Q: The target is a bacterial GCN5-related N-acetyltransferase: MVMEWKHLDYVISDDKSLINPAAVHGFLRTSYWAADRSLEIVQKSIENSLCFGVYLDGEQVGFARAVTDGATTAFLADVIIEQSHRGRGLGKKVVAAAMEHPQIAELTHILKTKDAHGLYEQFGFIRSEFMIKRR

The starting nanobody, numbered sequentially rather than by an antibody scheme, is: QWQLVESGGGLVQAGGSLRLSCTASGFTFSEKSMAWYRQTAGNEREWVAFIFDDGDTGYAKSVKGRFTISRDNAKNTVYLQMNSLKPEDTAVYYCATNRIFAGGRSPFHWGQGTPVTVSS

Computed backbone of the complex, before any changes:
Amino acid sequence: MVMEWKHLDYVISDDKSLINPAAVHGFLRTSYWAADRSLEIVQKSIENSLCFGVYLDGEQVGFARAVTDGATTAFLADVIIEQSHRGRGLGKKVVAAAMEHPQIAELTHILKTKDAHGLYEQFGFIRSEFMIKRR
Amino acid sequence: QWQLVESGGGLVQAGGSLRLSCTASGFTFSEKSMAWYRQTAGNEREWVAFIFDDGDTGYAKSVKGRFTISRDNAKNTVYLQMNSLKPEDTAVYYCATNRIFAGGRSPFHWGQGTPVTVSS
Repeated sequence: MVMEWKHLDYVISDDKSLINPAAVHGFLRTSYWAADRSLEIVQKSIENSLCFGVYLDGEQVGFARAVTDGATTAFLADVIIEQSHRGRGLGKKVVAAAMEHPQIAELTHILKTKDAHGLYEQFGFIRSEFMIKRR
Repeated sequence: QWQLVESGGGLVQAGGSLRLSCTASGFTFSEKSMAWYRQTAGNEREWVAFIFDDGDTGYAKSVKGRFTISRDNAKNTVYLQMNSLKPEDTAVYYCATNRIFAGGRSPFHWGQGTPVTVSS
């Protein structure tokens, strides 16, 4: 089922056919966590995730994705708004749309953040223990 | 106790209109996002429409342009205006909300549902 949300003049949609992988790759190059991610890996991550695009007049200006089994856990990742569109509440709204999405709304949500704790705490996230094994 | 009571369902001919209401009690309504879901026999509930606490809305593609969600915070009520109804809209309609708290969120709180039948 395709879902659509509005915020100001922007549209948020879970329709993967609207996602522009080149645009997402370009957004992620400005991030601290995914600047070196190849377009091929970006495309594969989109194919295997619940994805949300943010659009103004049909042009993609933001992205978020959730990695999930649809049953226990959703990992919220790659929340990013193109720099010239920041400061308009879009990051908060795309996170809200993702967390309320019926495929994951009742699951455990987890994420990793360096500097956006205040945003996610508004949604009830708490800080917790996390272990990483790097490749 | 959080309570949600749906009303306004019934039998209507295809092309017709119906307005559902959901009255809430037991929580601060103006601070909650509200949703409408629907369910046919033997299937999971499907999302229909959503309204944030700030009034922004979201719709399933199958109902966009035909259904309008709205809220009246003074009456603790969320509405679903259903226009251009089709036989495929036949379902039991539920309103829902949840509570976000530190470290988690509650399961959805649901009403009893209001049946809608759209005849051809």

A: All structures and binding changes here are computed predictions, not laboratory measurements.

Q: What's the likely effect of F50K, G103W and R105F together? The binder's CDR2 Phe50 rests against target Glu100. In CDR3, Gly103 hydrogen-bonds backbone to backbone with target Gly124, while Arg105 has no steady partner.

A: Likely a large loss in binding. No reliable complex emerges, and no single swap can be blamed.

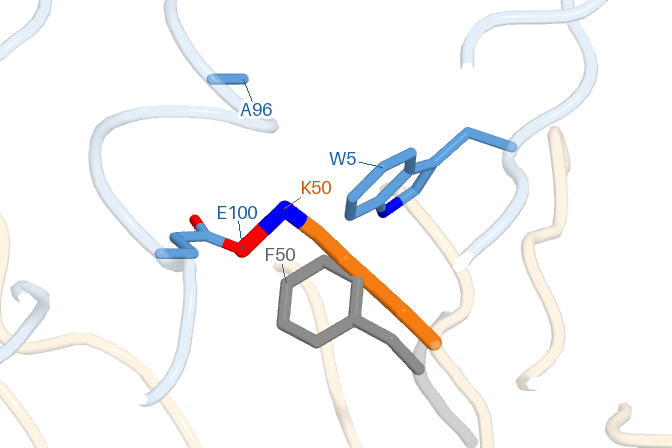
F50K near target Trp5, Ala96 and Glu100, with the old side chain gray, the new one orange and target residues blue. Here and below, any dashes link polar atoms that lie close in one sampled model; the text goes by what most predictions agree on, which may be fewer bonds.

Q: Is the D56G variant a tighter or a looser binder? CDR2's Asp56 touches the target's Lys6, hydrogen-bonds to its His7 and forms a salt bridge with its Lys93.

A: Far looser, as predicted, with no dependable placement. Glycine has no side chain to make those bonds, which probably explains it.

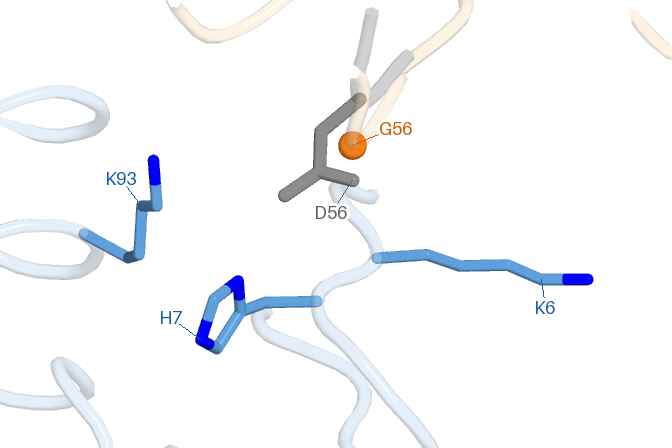
D56G beside target Lys6, His7 and Lys93.

Q: Does A102T disrupt association? Ala102 in CDR3 only grazes target Gly124 and Ile126.

A: Yes, predicted association weakens, and the binder's position becomes uncertain. Branched threonine may fit the loop poorly, though such light contacts explain little.

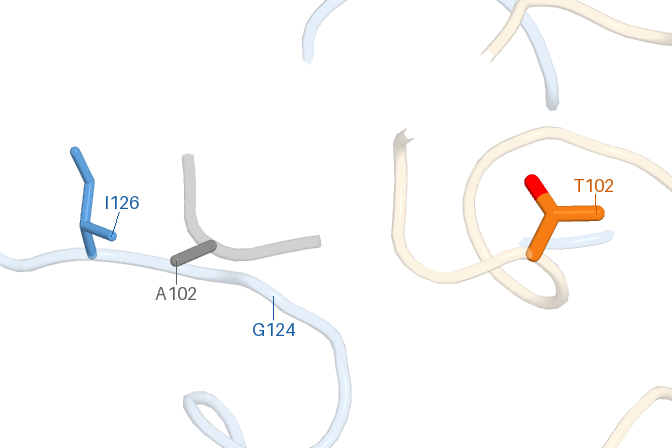
A102T overlaid on the earlier pose, near target Gly124 and Ile126.

Q: What should F52Y do? CDR2's Phe52 nestles against the target's strand residue Trp5 and helix residues Lys93 and Ala96.

A: A large loss in binding is likely, with no settled pose. Tyrosine adds only a hydroxyl, suggesting this spot is too snug or too nonpolar for one.

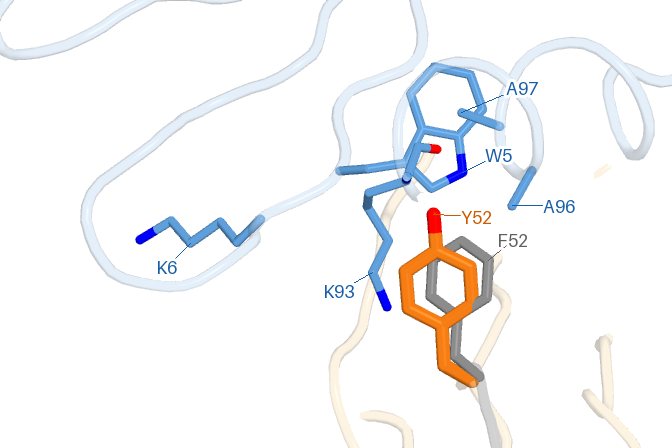
F52Y overlaid on the earlier pose, among target Trp5, Lys93, Ala96 and Ala97.

Q: Is P107R tighter or looser? Pro107 in CDR3 just brushes target Glu106.

A: Much tighter in the prediction, so it becomes the reference, the design that further swaps build on. Arg107 hydrogen-bonds to the target's backbone at Glu106, and binder Ser106 does so at Ala105, while binder Asn98 loses its bond to target Glu100. Removing proline may free the loop to settle against the target.

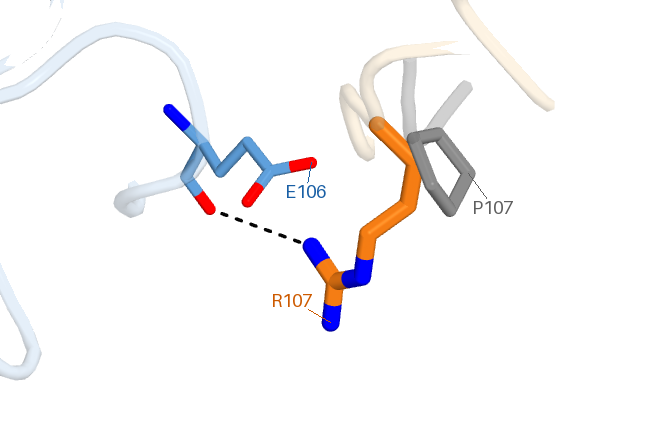
P107R beside target Glu106.

Q: Do T57P, R107K and F108L together disrupt association? CDR2's Thr57 pairs backbones with target Lys6. In CDR3, Arg107 bonds to target Glu106, and Phe108 lies against target Ala105 and Glu106, also bonding to the latter through its own backbone.

A: No, modelled association is about unchanged, and the reference stays. Pro57 and Leu108 keep the backbone bonds, but Lys107 loses its bond and Leu108 misses target Ala105. Binder Phe50 and Asp56 gain contacts with target Trp5 and Lys6, respectively, perhaps compensating.

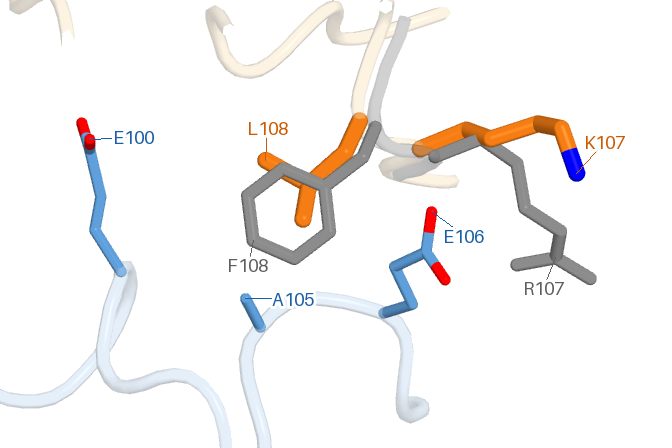
F108L and R107K near target Glu100, Ala105 and Glu106.

Q: What's the likely effect of Y59I? CDR2's Tyr59 pairs its backbone with that of target Glu4.

A: Likely no real change, so it isn't kept. Isoleucine makes the same bond, which apparently needs no ring.

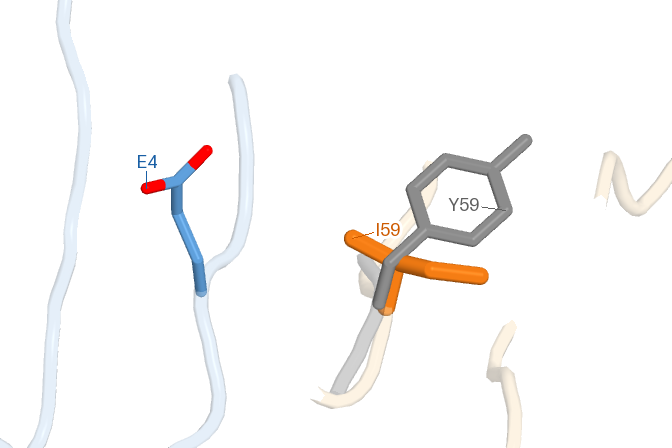
Y59I beside target Glu4.

Q: With Arg107 in place, is F52Y tighter or looser? Binder Phe52 still sits against target Trp5, Lys93 and Ala96.

A: Again predicted to be far looser, without a convincing complex. The improved CDR3 apparently cannot offset the hydroxyl.

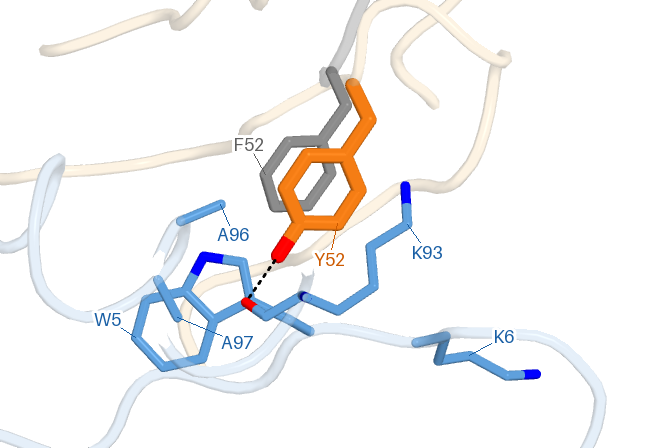
F52Y among target Trp5, Lys93, Ala96 and Ala97.

Q: Does D56N disrupt association? Binder Asp56 holds target His7 by a hydrogen bond and Lys93 by a salt bridge.

A: Yes, severely in the prediction, leaving no clear pose. Asparagine is similar in size but neutral, which points to the negative charge as important.

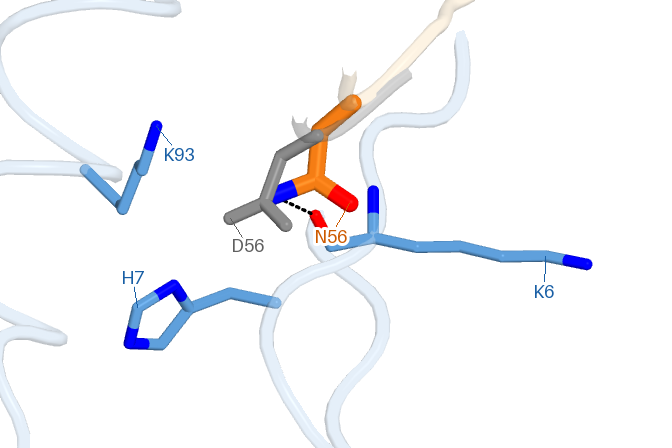
D56N beside target Lys6, His7 and Lys93.

Q: What is expected from N98R? CDR3's Asn98 now only skims target Glu100 and Ala105.

A: Likely no real change in binding, and the reference stands. Arg98 contacts both and forms a salt bridge with Glu100, but the cost of shielding its charge from water may cancel the benefit.

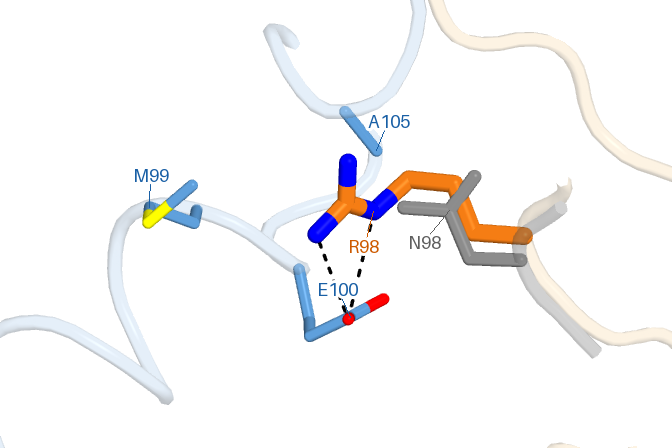
N98R near target Met99, Glu100 and Ala105.

Q: Is F108K tighter or looser? Binder Phe108 covers the target's loop residues Ala105 and Glu106.

A: Looser, as modelled. Lys108 keeps the backbone bond and packing with target Glu106 but loses Ala105, while binder Asn98 regains its bond to target Glu100. The Leu108 variant also loses that contact without an overall penalty, so lysine's charge may be the problem.

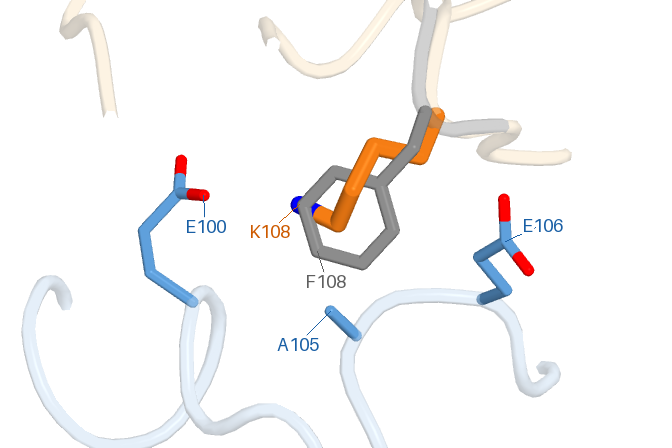
F108K near target Glu100, Ala105 and Glu106.

Q: Does N98L disrupt association, given binder Asn98's faint contact with target Glu100 and Ala105?

A: No, predicted association improves, and this becomes the reference. Leu98 fits against both, although binder Ser106 loses its bond to target Ala105. Leucine probably supplies packing without arginine's cost of burying a charge.

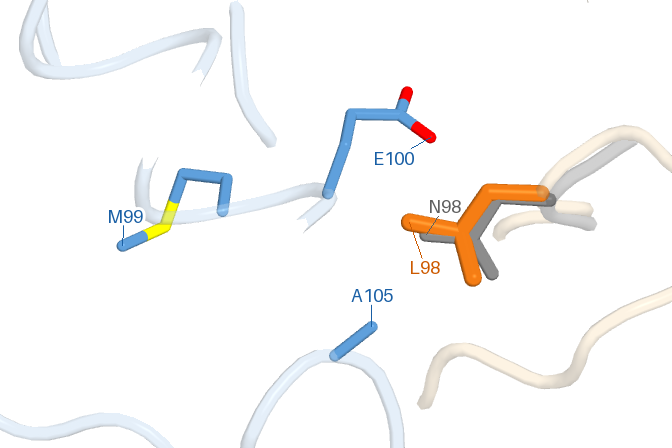
N98L near target Met99, Glu100 and Ala105.

Q: What's the likely effect of Y59A, where binder Tyr59 pairs backbones with target Glu4?

A: Likely little change, so tyrosine stays. Alanine keeps the bond too, suggesting the main chain does the work here.

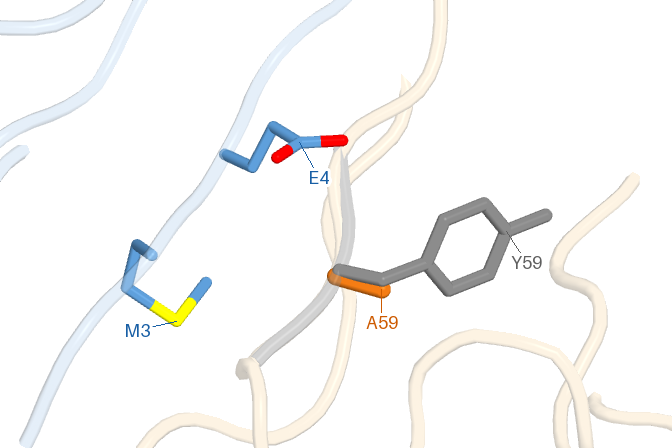
Y59A beside target Met3 and Glu4.

Q: Is a variant with F52E, T57H and L98Y tighter or looser? Binder Phe52 meets target Trp5, Lys93 and Ala96; Thr57 pairs with target Lys6; and Leu98 touches target Glu100 and Ala105.

A: Far looser by prediction, with no trustworthy pose. Putting a charge in Phe52's largely nonpolar site is a plausible cause, but the swaps aren't separated.

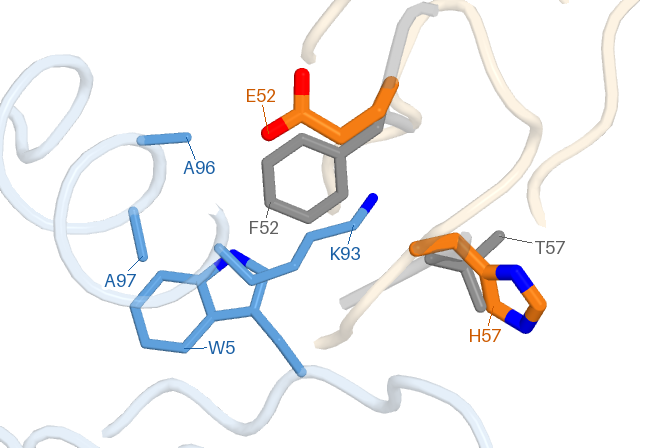
F52E and T57H overlaid on the earlier pose, near target Trp5, Lys93 and Ala96.

Q: Do T57P, R107K and F108Y disrupt association? Binder Thr57 and Arg107 bond to the target's backbone at Lys6 and Glu106, and Phe108 now touches target Pro102, Ala105 and Glu106.

A: No, computed association is essentially unaffected, and the reference holds. Pro57 keeps its bond and Lys107 loses its own. Tyr108 leaves target Pro102 but adds a hydrogen bond to target Glu100's backbone, so gains and losses may balance.

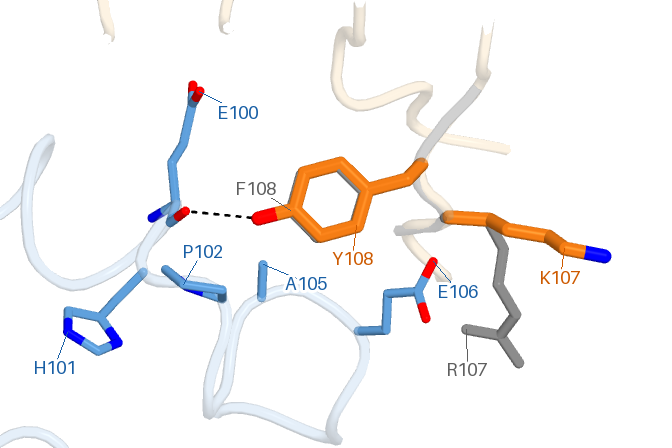
F108Y and R107K near target Glu100, Pro102, Ala105 and Glu106.

Q: What should D53N do? Asp53 in CDR2 has no lasting contact with the target.

A: Likely nothing much for binding, and the reference is unchanged. Asn53 finds no partner either, so this charge seems dispensable.

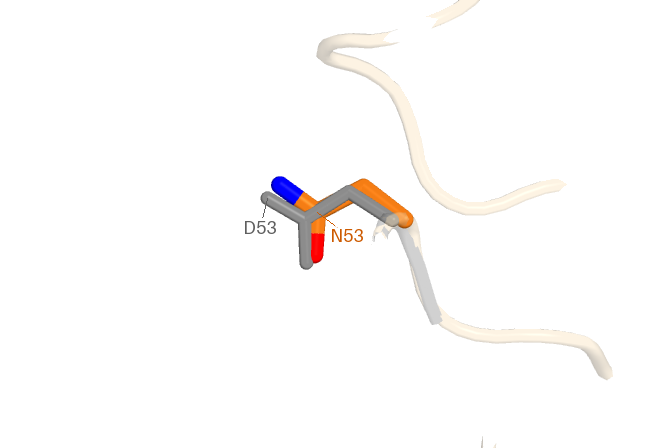
D53N, with no target residue close enough to draw.

Q: Is G104Y tighter or looser? CDR3's Gly104 scarcely reaches target Gly124.

A: Predicted to be looser, even though Tyr104 leans on target Ile126 and binder Ala60 gains contact with target Met1. The contacts don't explain this; the loop may need glycine's flexibility.

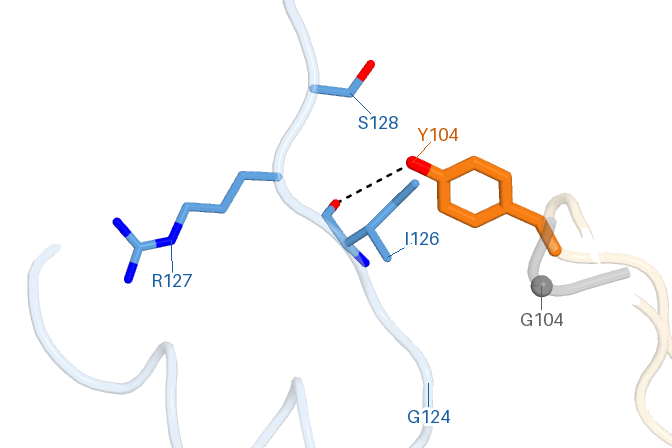
G104Y near target Gly124, Ile126, Arg127 and Ser128.

Q: Do S33N, F50L and D53N disrupt association? CDR1's Ser33 grazes target Glu100, binder Phe50 presses against it, and binder Asp53 has no steady partner.

A: No, association is predicted to improve, making this the reference. Asn33 touches and hydrogen-bonds to target Glu100, and Leu50 stays against it. Binder Trp47 loses contact with target His101 and Pro102, and binder Phe108 with Pro102. Asn53 still has no partner and changes little alone, so the gain probably comes from one or both of the other swaps.

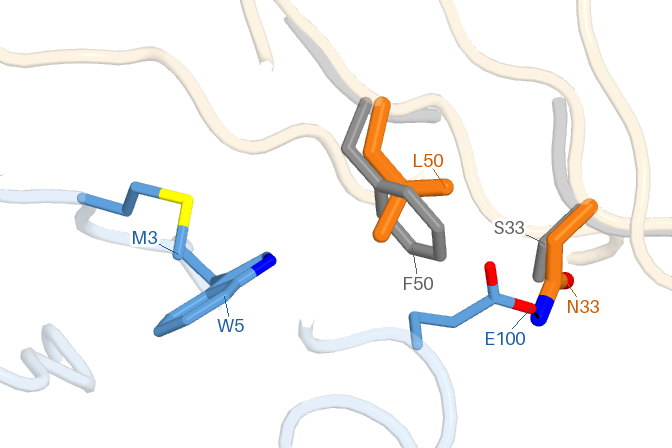
F50L and S33N near target Met3, Trp5 and Glu100.

Q: Which design is best overall?

A: The one carrying S33N, F50L, D53N, N98L and P107R, which has a confidently modelled interface and is predicted to bind far better than the start: QWQLVESGGGLVQAGGSLRLSCTASGFTFSEKNMAWYRQTAGNEREWVALIFNDGDTGYAKSVKGRFTISRDNAKNTVYLQMNSLKPEDTAVYYCATLRIFAGGRSRFHWGQGTPVTVSS

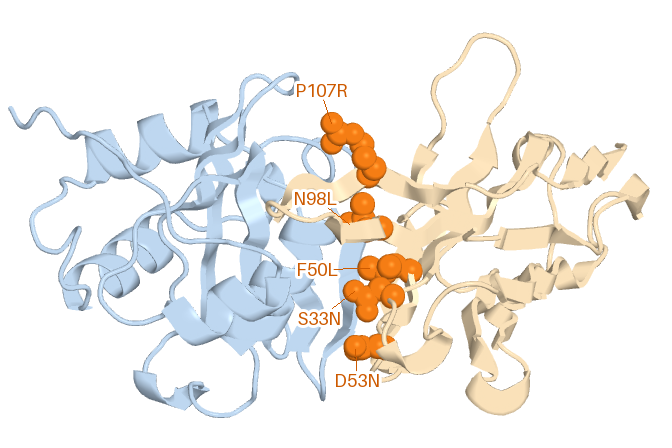
The whole final complex, target pale blue and binder pale orange, with side chains that differ from the start as orange spheres.

Q: What does this target want from a binder?

A: The predictions favor a CDR2 anchored by Phe52 against target Trp5, Lys93, Ala96 and Ala97, and by negatively charged Asp56 at target His7 and Lys93. Binder Asp54 forms another salt bridge with that lysine. Binder positions 57, 59 and 61 pair backbones with target Lys6, Glu4 and Val2, and the side chain at 59 seems to matter little.

Around target Glu100, the predictions favor nonpolar leucine at binder position 98 and the combination of Asn33 with Leu50. Against target Ala105 and Glu106, they favor arginine over proline at binder position 107, with lysine apparently tolerated, and an aromatic or hydrophobic side chain at 108.

They disfavor adding a hydroxyl at binder position 52, removing the charge at 56, placing lysine at 108, and enlarging Ala102 to threonine or Gly104 to tyrosine.